Designing an antibody Fv against a DUF2190 family protein

The site on this DUF2190 family protein poses a mixed chemical problem. It consists mostly of β-strand, with greasy side chains lying close to charged ones, a flexible amide and exposed backbone. A binder has to cover the hydrocarbon without stranding the polar groups that it pulls away from water. Nothing here is measured in a lab: every structure and every effect comes from computation.

Target sequence: MAINVSYGKGEHIALIADKKYESGKPVRIGAIAGVAMTTAEQGQKVTIWRNGSYRLPVKETVQAGAIVKLGTDGMLTTGAGKIWGVALQTSASAGATIEVAPVGVAFD

Starting Fv: VH: EVQLQESGPSLVKPSQTLSLTCSVTGDSITRNIWNWIRKFPGNKLEYMGYIFSSGSIKYNPSLKSRISITRDTSKNQYYLQLNSVTTEDTATYYCARIPQGIGLDYWGQGTTLTVSS VL: DVLMTQTPLSLPVSLGDQASISCRSSQSLELIPGENELEWYLQKPGQSPKLLIYKASNRYSGVPDRFSGSGSGTDFTLKISRVEAEDLGVYYCFQDLKFPFTFGAGTKLELK

Structure prediction before any mutation:
């Protein structure tokens, strides 16, 4: 293992929160896309899981493999928003909680 | 190479407003976190506040309504305004950068402000 | 606010000595097990502060390996294995876990 590694698998990162984030919610801070591990107020560091998969609601129906974005309302959507990750399940209805995965780092 | 440079007056009278500029080269102020810190006589450091890459700001509550941090992304500059200064605001003022995951890695040279009649 | 208490406030040394500086925080700086949001800075006379250590134990780029940081929770230590003349100045610990971010009062490392 390289001696400059802080986290061996790189599954999470601590970032200074630019606004309040609630534990378990999807987040996009700069290019980092993930899920807040902790609730943090603006200016506190929040731990963000940027790998793995999570059960989260998506506003629209989606097919497995579809790109999902984070809207300004804090919800995952196929509509307007910043790239966040992908659906890992096809949803049965709008608003369904399904398995999703963040990209970790988004380029948009 | 990232460089930060403070500029502004070296002397301000009590009750006036201090205004400082931080000029940044080698990085964009639309990335990272941009901070103001001051050092009092006697070597005490105080963190004053930041402007985030997104433009979000936060101020030390000790400075409350007296402090304002703004930026001009077209000039790659960010600014400190401190209202109603007193002699207790006499300090060396630094601008500094926080790249997420590290700390205050680049600082300006500092500018000494004296508040005096 | 998170209070940062440094000891000693003044540390007289001879060149070549080992130096050890303590920082205690009023609240845990451990964000998750094994990660502590504590930094060390050195300010030499006439210069701006320079980052030495971040996340309690990681040396910043270009910092000599005679500097090492350790500790967790509320208790942290900066060690200099062999003090050189260029190491003299004021050392500060700093937390950036909880706003407002706060510095310790400083430890002046000076020749006997």
């Amino acid at each position: 293992m390289a001696i400059n590694v802080s986290y061996g698998k790189g599954e999470h990162i601590a970032l200074i929160a630019d606004k309040k984030y609630e534990s378990g919610k999807p987040v996009r801070i700069g290019a980092i896309a993930g899920v807040a591990m902790t609730t943090a107020e603006q200016g506190q560091k929040v731990t963000i899981w940027r790998n793995g998969s999570y059960r989260l609601p998506v506003k629209e129906t989606v097919q497995a493999g579809a790109i999902v974005k984070l809207g300004t309302d804090g919800m995952l959507t196929t509509g307007a928003g910043k790239i966040w990750g992908v659906a890992l399940q096809t949803s049965a209805s709008a608003g369904a909680t399904i398995e999703v995965a963040p990209v970790g780092v988004a380029f948009d | 190479e990232v460089q930060l440079q403070e500029s502004g007056p070296s002397l301000v009278k009590p009750s006036q407003t201090l205004s400082l500029t931080c000029s940044v080269t080698g990085d964009s102020i639309t990335r990272n976190i941009w901070n103001w810190i001051r050092k009092f006589p006697g070597n005490k450091l105080e963190y004053m506040g930041y402007i985030f890459s997104s433009g979000s700001i936060k101020y030390n509550p000790s400075l409350k309504s007296r402090i304002s941090i703004t930026r001009d992304t077209s000039k790659n500059q960010y600014y400190l305004q401190l209202n109603s200064v007193t002699t207790e605001d006499t300090a060396t003022y630094y601008c500094a950068r926080i790249p997420q995951g590290i700390g205050l890695d680049y600082w300006g040279q500092g500018t000494t402000l004296t508040v005096s009649s | 606010d998170v209070l940062m208490t440094q000891t000693p406030l003044s540390l007289p040394v001879s060149l070549g000595d080992q130096a050890s500086i303590s920082c205690r925080s009023s609240q845990s700086l451990e964000l998750i097990p094994g990660e502590n949001e504590l930094e060390w800075y050195l300010q030499k006379p006439g210069q701006s502060p320079k980052l030495l250590i971040y996340k309690a134990s990681n040396r910043y780029s270009g910092v000599p390996d005679r500097f090492s940081g350790s500790g967790s929770g509320t208790d942290f230590t900066l060690k200099i294995s062999r003090v050189e003349a260029e190491d003299l100045g004021v050392y500060y610990c700093f937390q950036d876990l909880k706003f407002p971010f706060t510095f310790g009062a400083g430890t002046k490392l000076e020749l006997k």

Numbering runs sequentially along each chain and follows no antibody scheme. Binder residues are marked HC (heavy chain) or LC (light chain). Each step is made on the best design so far, called the reference, and compared with it.

1. HC G101T leaves predicted affinity about where it was. In CDR-H3, HC Gly101 only grazes target Ala14, whereas the threonine rests against target Ile13. Elsewhere, LC Glu35 stops packing against target Tyr7, and LC Lys55 comes near the like charge of target Lys45. Gains and losses may cancel, and the starting design remains the reference.

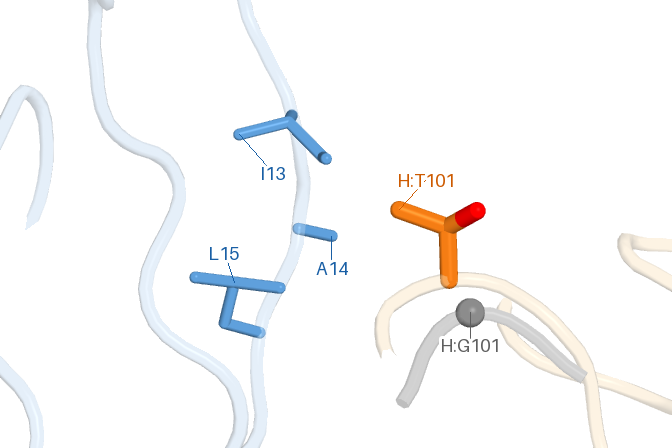
HC G101T beside target Ile13, Ala14 and Leu15, with the old side chain gray, the new one orange and target residues blue. Dashes in these pictures mark polar contacts in a single prediction; the text follows the consensus of the predictions, so the two can differ.

2. HC F52Y, HC S56N and LC F99L together are predicted to diminish binding. In the reference, HC Phe52 lies against target Ile16, Ala17, Asp18 and Ile29, HC Ser56 hydrogen-bonds to the Asp18 backbone, and LC Phe99 covers target Gly43. The variant has no reliable binding geometry, so I cannot say which contact suffers. All three substitutions are dropped.

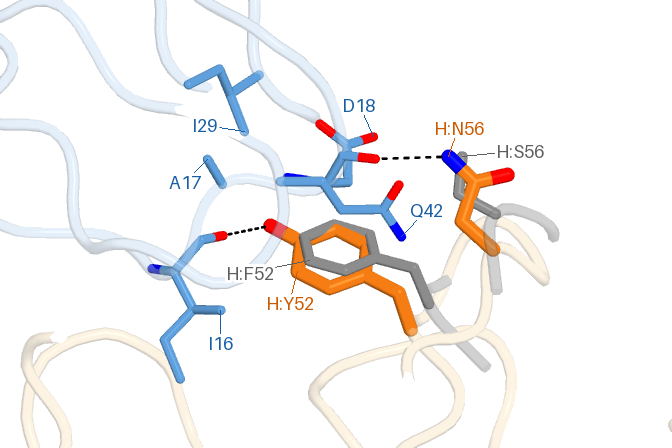
HC F52Y and S56N with target Ile16, Ala17, Asp18, Ile29 and Gln42.

3. With HC F52N alone, predicted affinity decreases. Asparagine is smaller and more polar than the CDR-H2 phenylalanine, and probably cannot replace its broad contact with the patch around target Ile16 and Ile29. That is an inference, since the complex is not modelled convincingly. The phenylalanine stays.

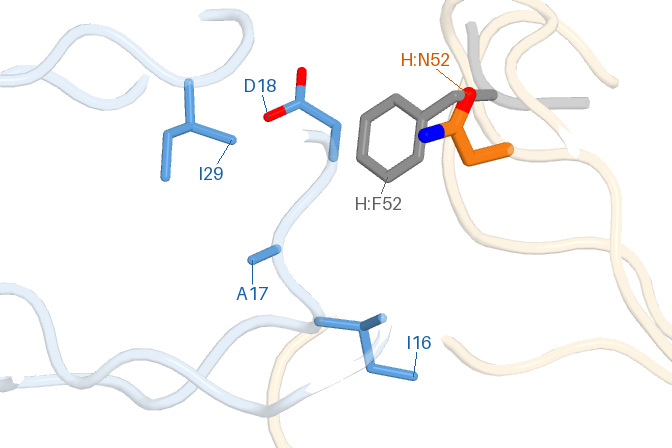
HC F52N with target Ile16, Ala17, Asp18 and Ile29.

4. The variant carrying HC I98W, LC E35M and LC L97D is expected to be a weaker binder, and its placement is uncertain. Tryptophan adds considerable bulk where HC Ile98 meets target Ile16. Methionine cannot reproduce the hydrogen bond from LC Glu35 to target Tyr7, and aspartate puts a charge where LC Leu97 pairs backbones with target Lys45. Any of these could be responsible, and none is kept.

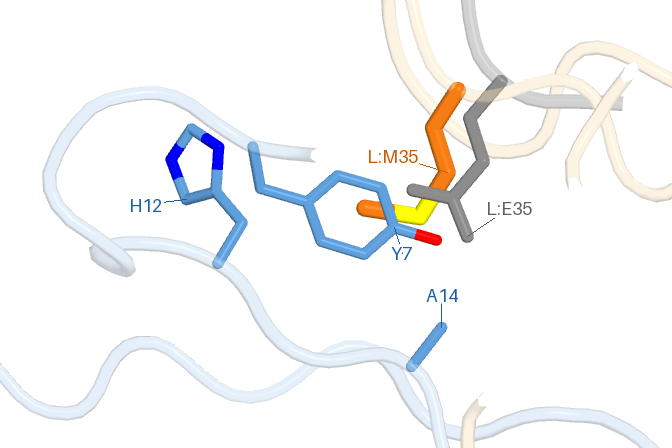
LC E35M with target Tyr7, His12 and Ala14.

5. Combining HC S54K, LC D96W and LC F99N lowers predicted affinity. HC Ser54 makes only a glancing contact with target Asp18, but LC Asp96 forms a salt bridge with target Lys45 and LC Phe99 sits on target Gly43. Removing the acid and the ring from CDR-L3 is a plausible cost, though there is no dependable structure to check. The reference is unchanged.

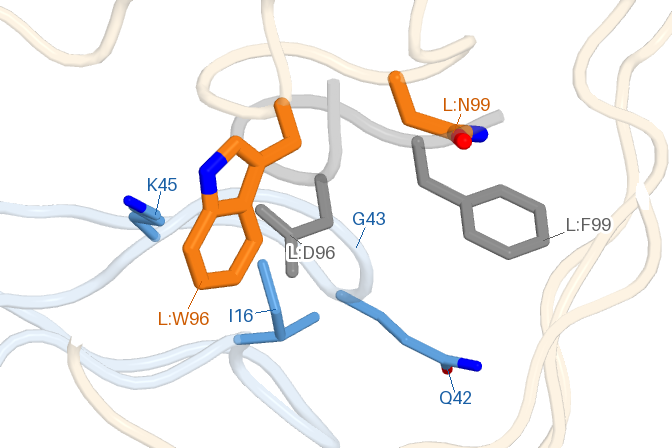
LC D96W and F99N with target Ile16, Gln42, Gly43 and Lys45.

6. HC I98L is predicted to boost binding. Both isomers pack against target Ile16, but leucine branches one carbon farther from the backbone. New packing appears in the other chain, where LC Ile32 reaches target Ile13 and Ala14 and LC Leu97 settles against target Lys45. The altered shape may let the whole Fv seat more closely. This becomes the reference.

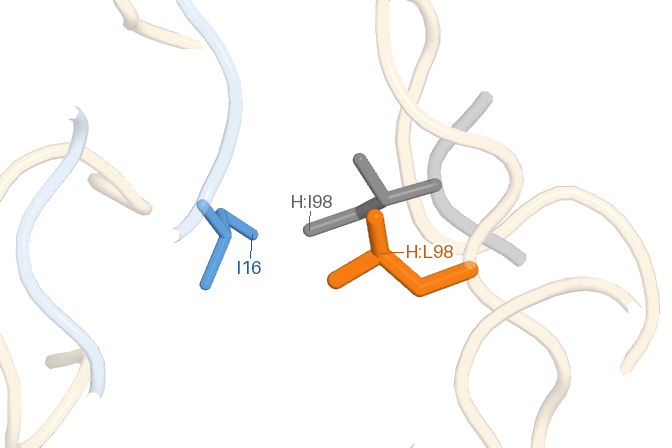
HC I98L beside target Ile16.

7. For HC Y50H, LC P33I and LC D96T, predicted affinity decreases. In the reference, HC Tyr50 hydrogen-bonds to target Gln42 and touches Gly43, while LC Pro33 has no consistent partner. Threonine at LC 96 gives up the charge that pairs with target Lys45, as tryptophan does in step 5. That shared loss is suggestive, but it is not isolated and the complex is poorly defined. The set is discarded.

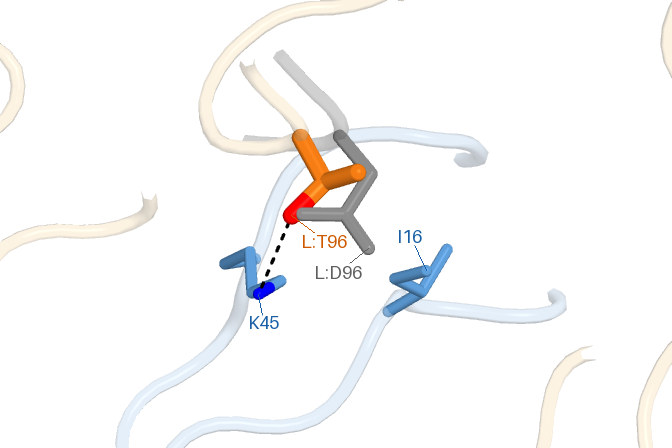
LC D96T with target Ile16 and Lys45.

8. HC F52H, HC K58L, LC P33E and LC L97S give what is expected to be a stronger binder. HC His52 gives up some of phenylalanine's packing, but still touches target Asp18 and adds a hydrogen bond to the Ile16 backbone. Unlike the asparagine in step 3, it offers polarity while keeping an aromatic ring. HC Leu58 packs against target Gln42 without lysine's hydrogen bond to that backbone. LC Ser97 loses leucine's packing on target Lys45 but keeps the backbone pairing, and LC Glu33, like the proline, makes no lasting contact. Nearby, HC Tyr50 trades its Gln42 hydrogen bond for packing on Ile16, and HC Ser54 closes onto Asp18. No single substitution can take the credit, and all four enter the reference.

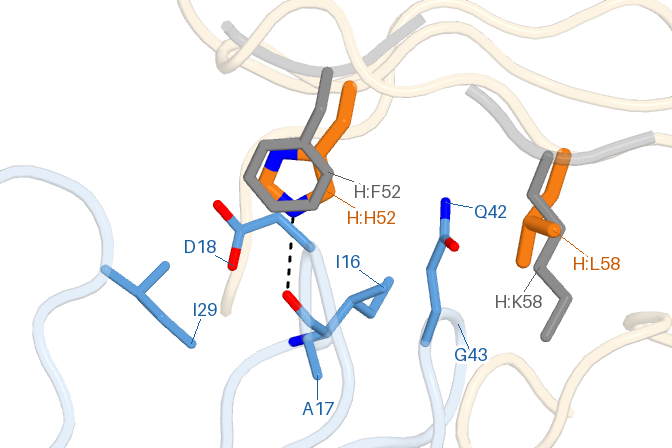
HC F52H and K58L with target Ile16, Ala17, Asp18, Ile29, Gln42 and Gly43.

9. HC L58F sharply decreases predicted affinity. Leucine fits against target Gln42, as lysine does in the starting design, but with phenylalanine no credible complex emerges. Hydrophobicity alone is evidently not enough, and a rigid ring may be too wide for a space that accepts aliphatic chains. Leucine is retained.

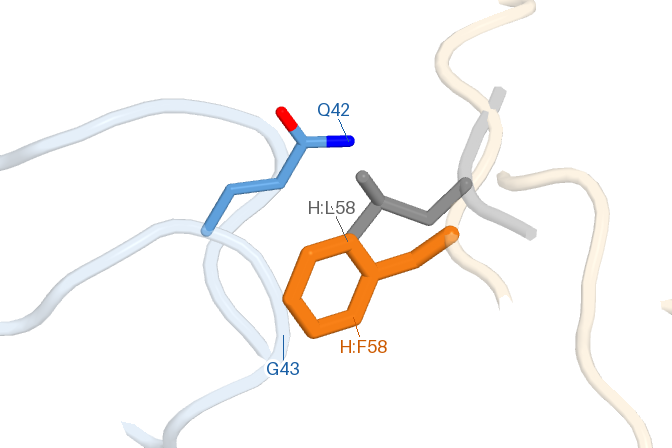
HC L58F with target Gln42 and Gly43.

10. HC S54R, S56T and I57P are predicted to diminish binding greatly. HC Arg54 does form a salt bridge with target Asp18, where the serine packs in the reference. However, HC Thr56 loses serine's hydrogen bond to the Asp18 backbone, and HC Pro57, which has no amide hydrogen, loses isoleucine's backbone bond to target Gln42. Both now merely brush Gln42, and the backbone pairing of LC Phe99 with target Gly43 also disappears. The new charge pair apparently cannot pay for these losses, so the reference stands.

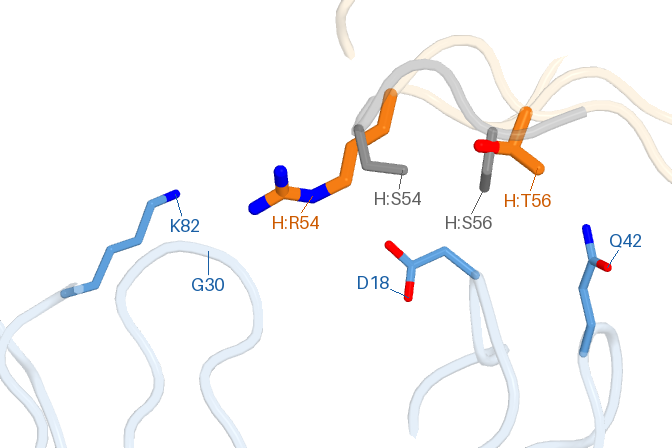
HC S54R and S56T with target Asp18, Gly30, Gln42 and Lys82.

11. LC I32V makes little difference to predicted affinity. In CDR-L1, isoleucine packs against target His12, Ile13 and Thr47. Valine keeps the first two and meets target Tyr7 in place of Thr47, so this spot seems to accept either branched side chain. Isoleucine stays.

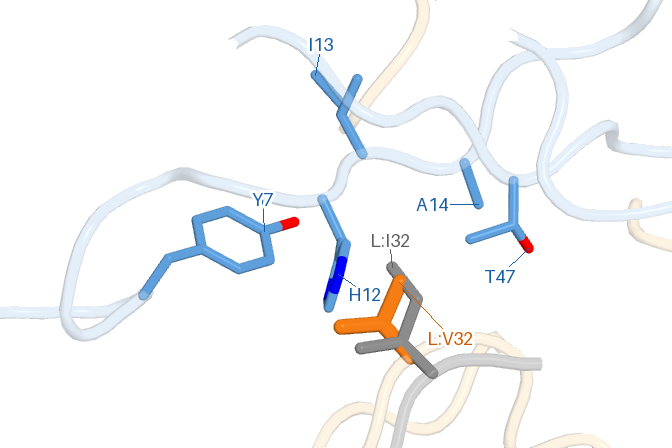
LC I32V with target Tyr7, His12, Ile13, Ala14 and Thr47.

12. With HC I33P, S56D and L58D, the Fv is expected to be a much weaker binder. Proline replaces the CDR-H1 isoleucine that helps cover target Ile16. The aspartates replace the serine bonded to the target Asp18 backbone and the leucine against target Gln42. Repulsion from Asp18 and lost packing are both reasonable suspects, but the docking is too uncertain to decide. Nothing is carried forward.

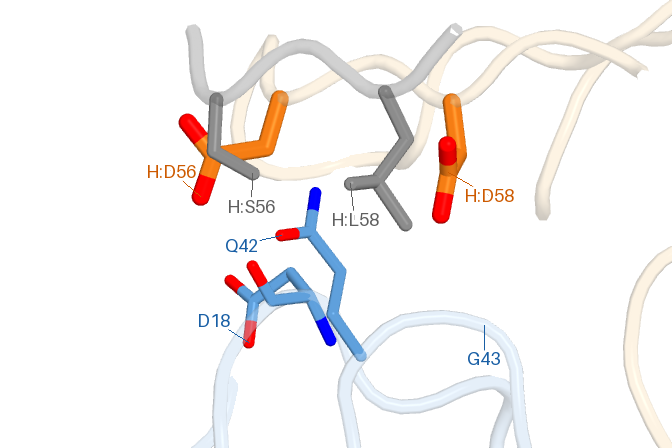
HC S56D and L58D with target Asp18, Gln42 and Gly43.

13. After HC P99K, HC G101T and LC Y60F, predicted affinity increases. HC Thr101 packs against target Ile13, where the glycine has no stable contact. Neither HC 99 nor LC 60 steadily touches the target, before or after. Since G101T alone is neutral in step 1, the gain may depend on its companions or on the substitutions adopted since then, and the contacts do not settle which. All three join the reference.

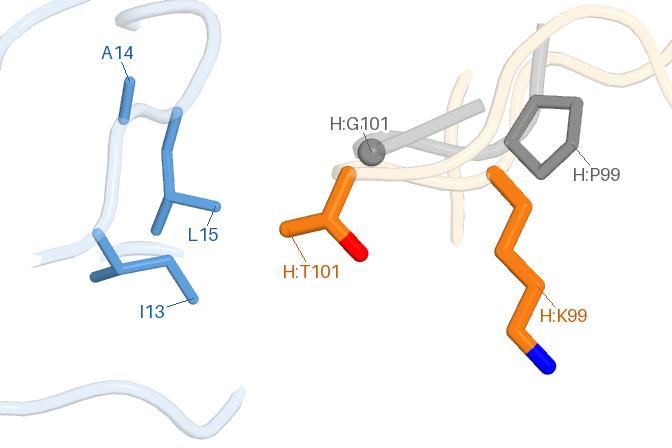
HC G101T and P99K with target Ile13, Ala14 and Leu15.

14. HC S56I, LC D96I and LC S97G bring a large decrease in predicted affinity. HC Ile56 packs on target Gln42 instead of bonding to the Asp18 backbone. LC Ile96 touches target Lys45 but loses aspartate's salt bridge and its packing on target Ile16, while LC Gly97 loses serine's backbone pairing with Lys45. The hydrogen bonds from HC His52 to Ile16 and from HC Ser54 to Asp18 vanish too. New contacts with target Gly43 and Gln44 apparently fail to compensate, and the set is rejected.

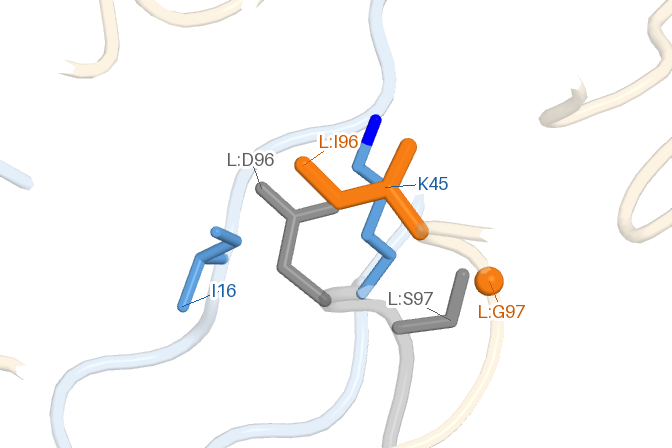
LC D96I and S97G with target Ile16 and Lys45.

15. LC S97N has essentially no effect on predicted binding. Asparagine pairs backbones with target Lys45 just as serine does. A main-chain bond can survive a change of side chain, which probably explains the tolerance. Serine is kept.

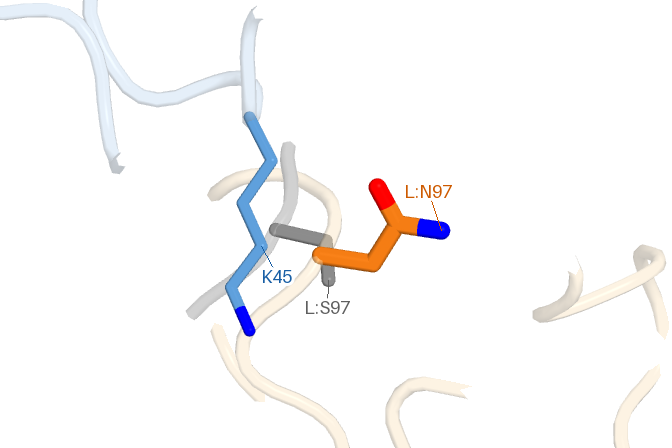
LC S97N beside target Lys45.

The best design is the reference from step 13, carrying HC F52H, K58L, I98L, P99K and G101T with LC P33E, Y60F and L97S. It is expected to be a much stronger binder than the starting Fv, although its modelled interface is only moderately certain.

Final Fv: VH: EVQLQESGPSLVKPSQTLSLTCSVTGDSITRNIWNWIRKFPGNKLEYMGYIHSSGSILYNPSLKSRISITRDTSKNQYYLQLNSVTTEDTATYYCARLKQTIGLDYWGQGTTLTVSS VL: DVLMTQTPLSLPVSLGDQASISCRSSQSLELIEGENELEWYLQKPGQSPKLLIYKASNRFSGVPDRFSGSGSGTDFTLKISRVEAEDLGVYYCFQDSKFPFTFGAGTKLELK

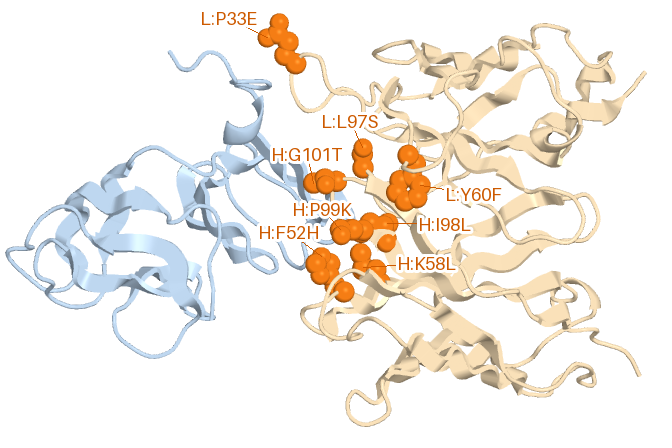
The final complex, with the target pale blue, the binder pale orange and side chains that differ from the start shown as orange spheres.

For this target, the predictions favor enclosing Ile16 with aliphatic and aromatic side chains: HC Ile33, Tyr50 and Leu98, and LC Phe101. HC His52 and Gln100 satisfy its backbone with hydrogen bonds. Around target Asp18, the favored design uses small serines at HC 54 and 56. Target Gln42 takes a backbone bond from HC 57 and an aliphatic chain at HC 58, while LC Phe99 covers Gly43. Target Lys45 is met by the acids LC Glu37 and Asp96, plus a backbone bond from LC 97, where serine and asparagine serve equally. Near target Ile13, modest branched residues fit at LC 32 and HC 101.

The clearest predicted liabilities are asparagine at HC 52 and phenylalanine at HC 58. Proline at HC 57 and replacement of HC Ser56 or LC Asp96 also look unfavorable, though they appear only in combinations. Overall, the predictions favor refining shape while preserving the backbone hydrogen-bond network, over adding bulk or charge at its expense.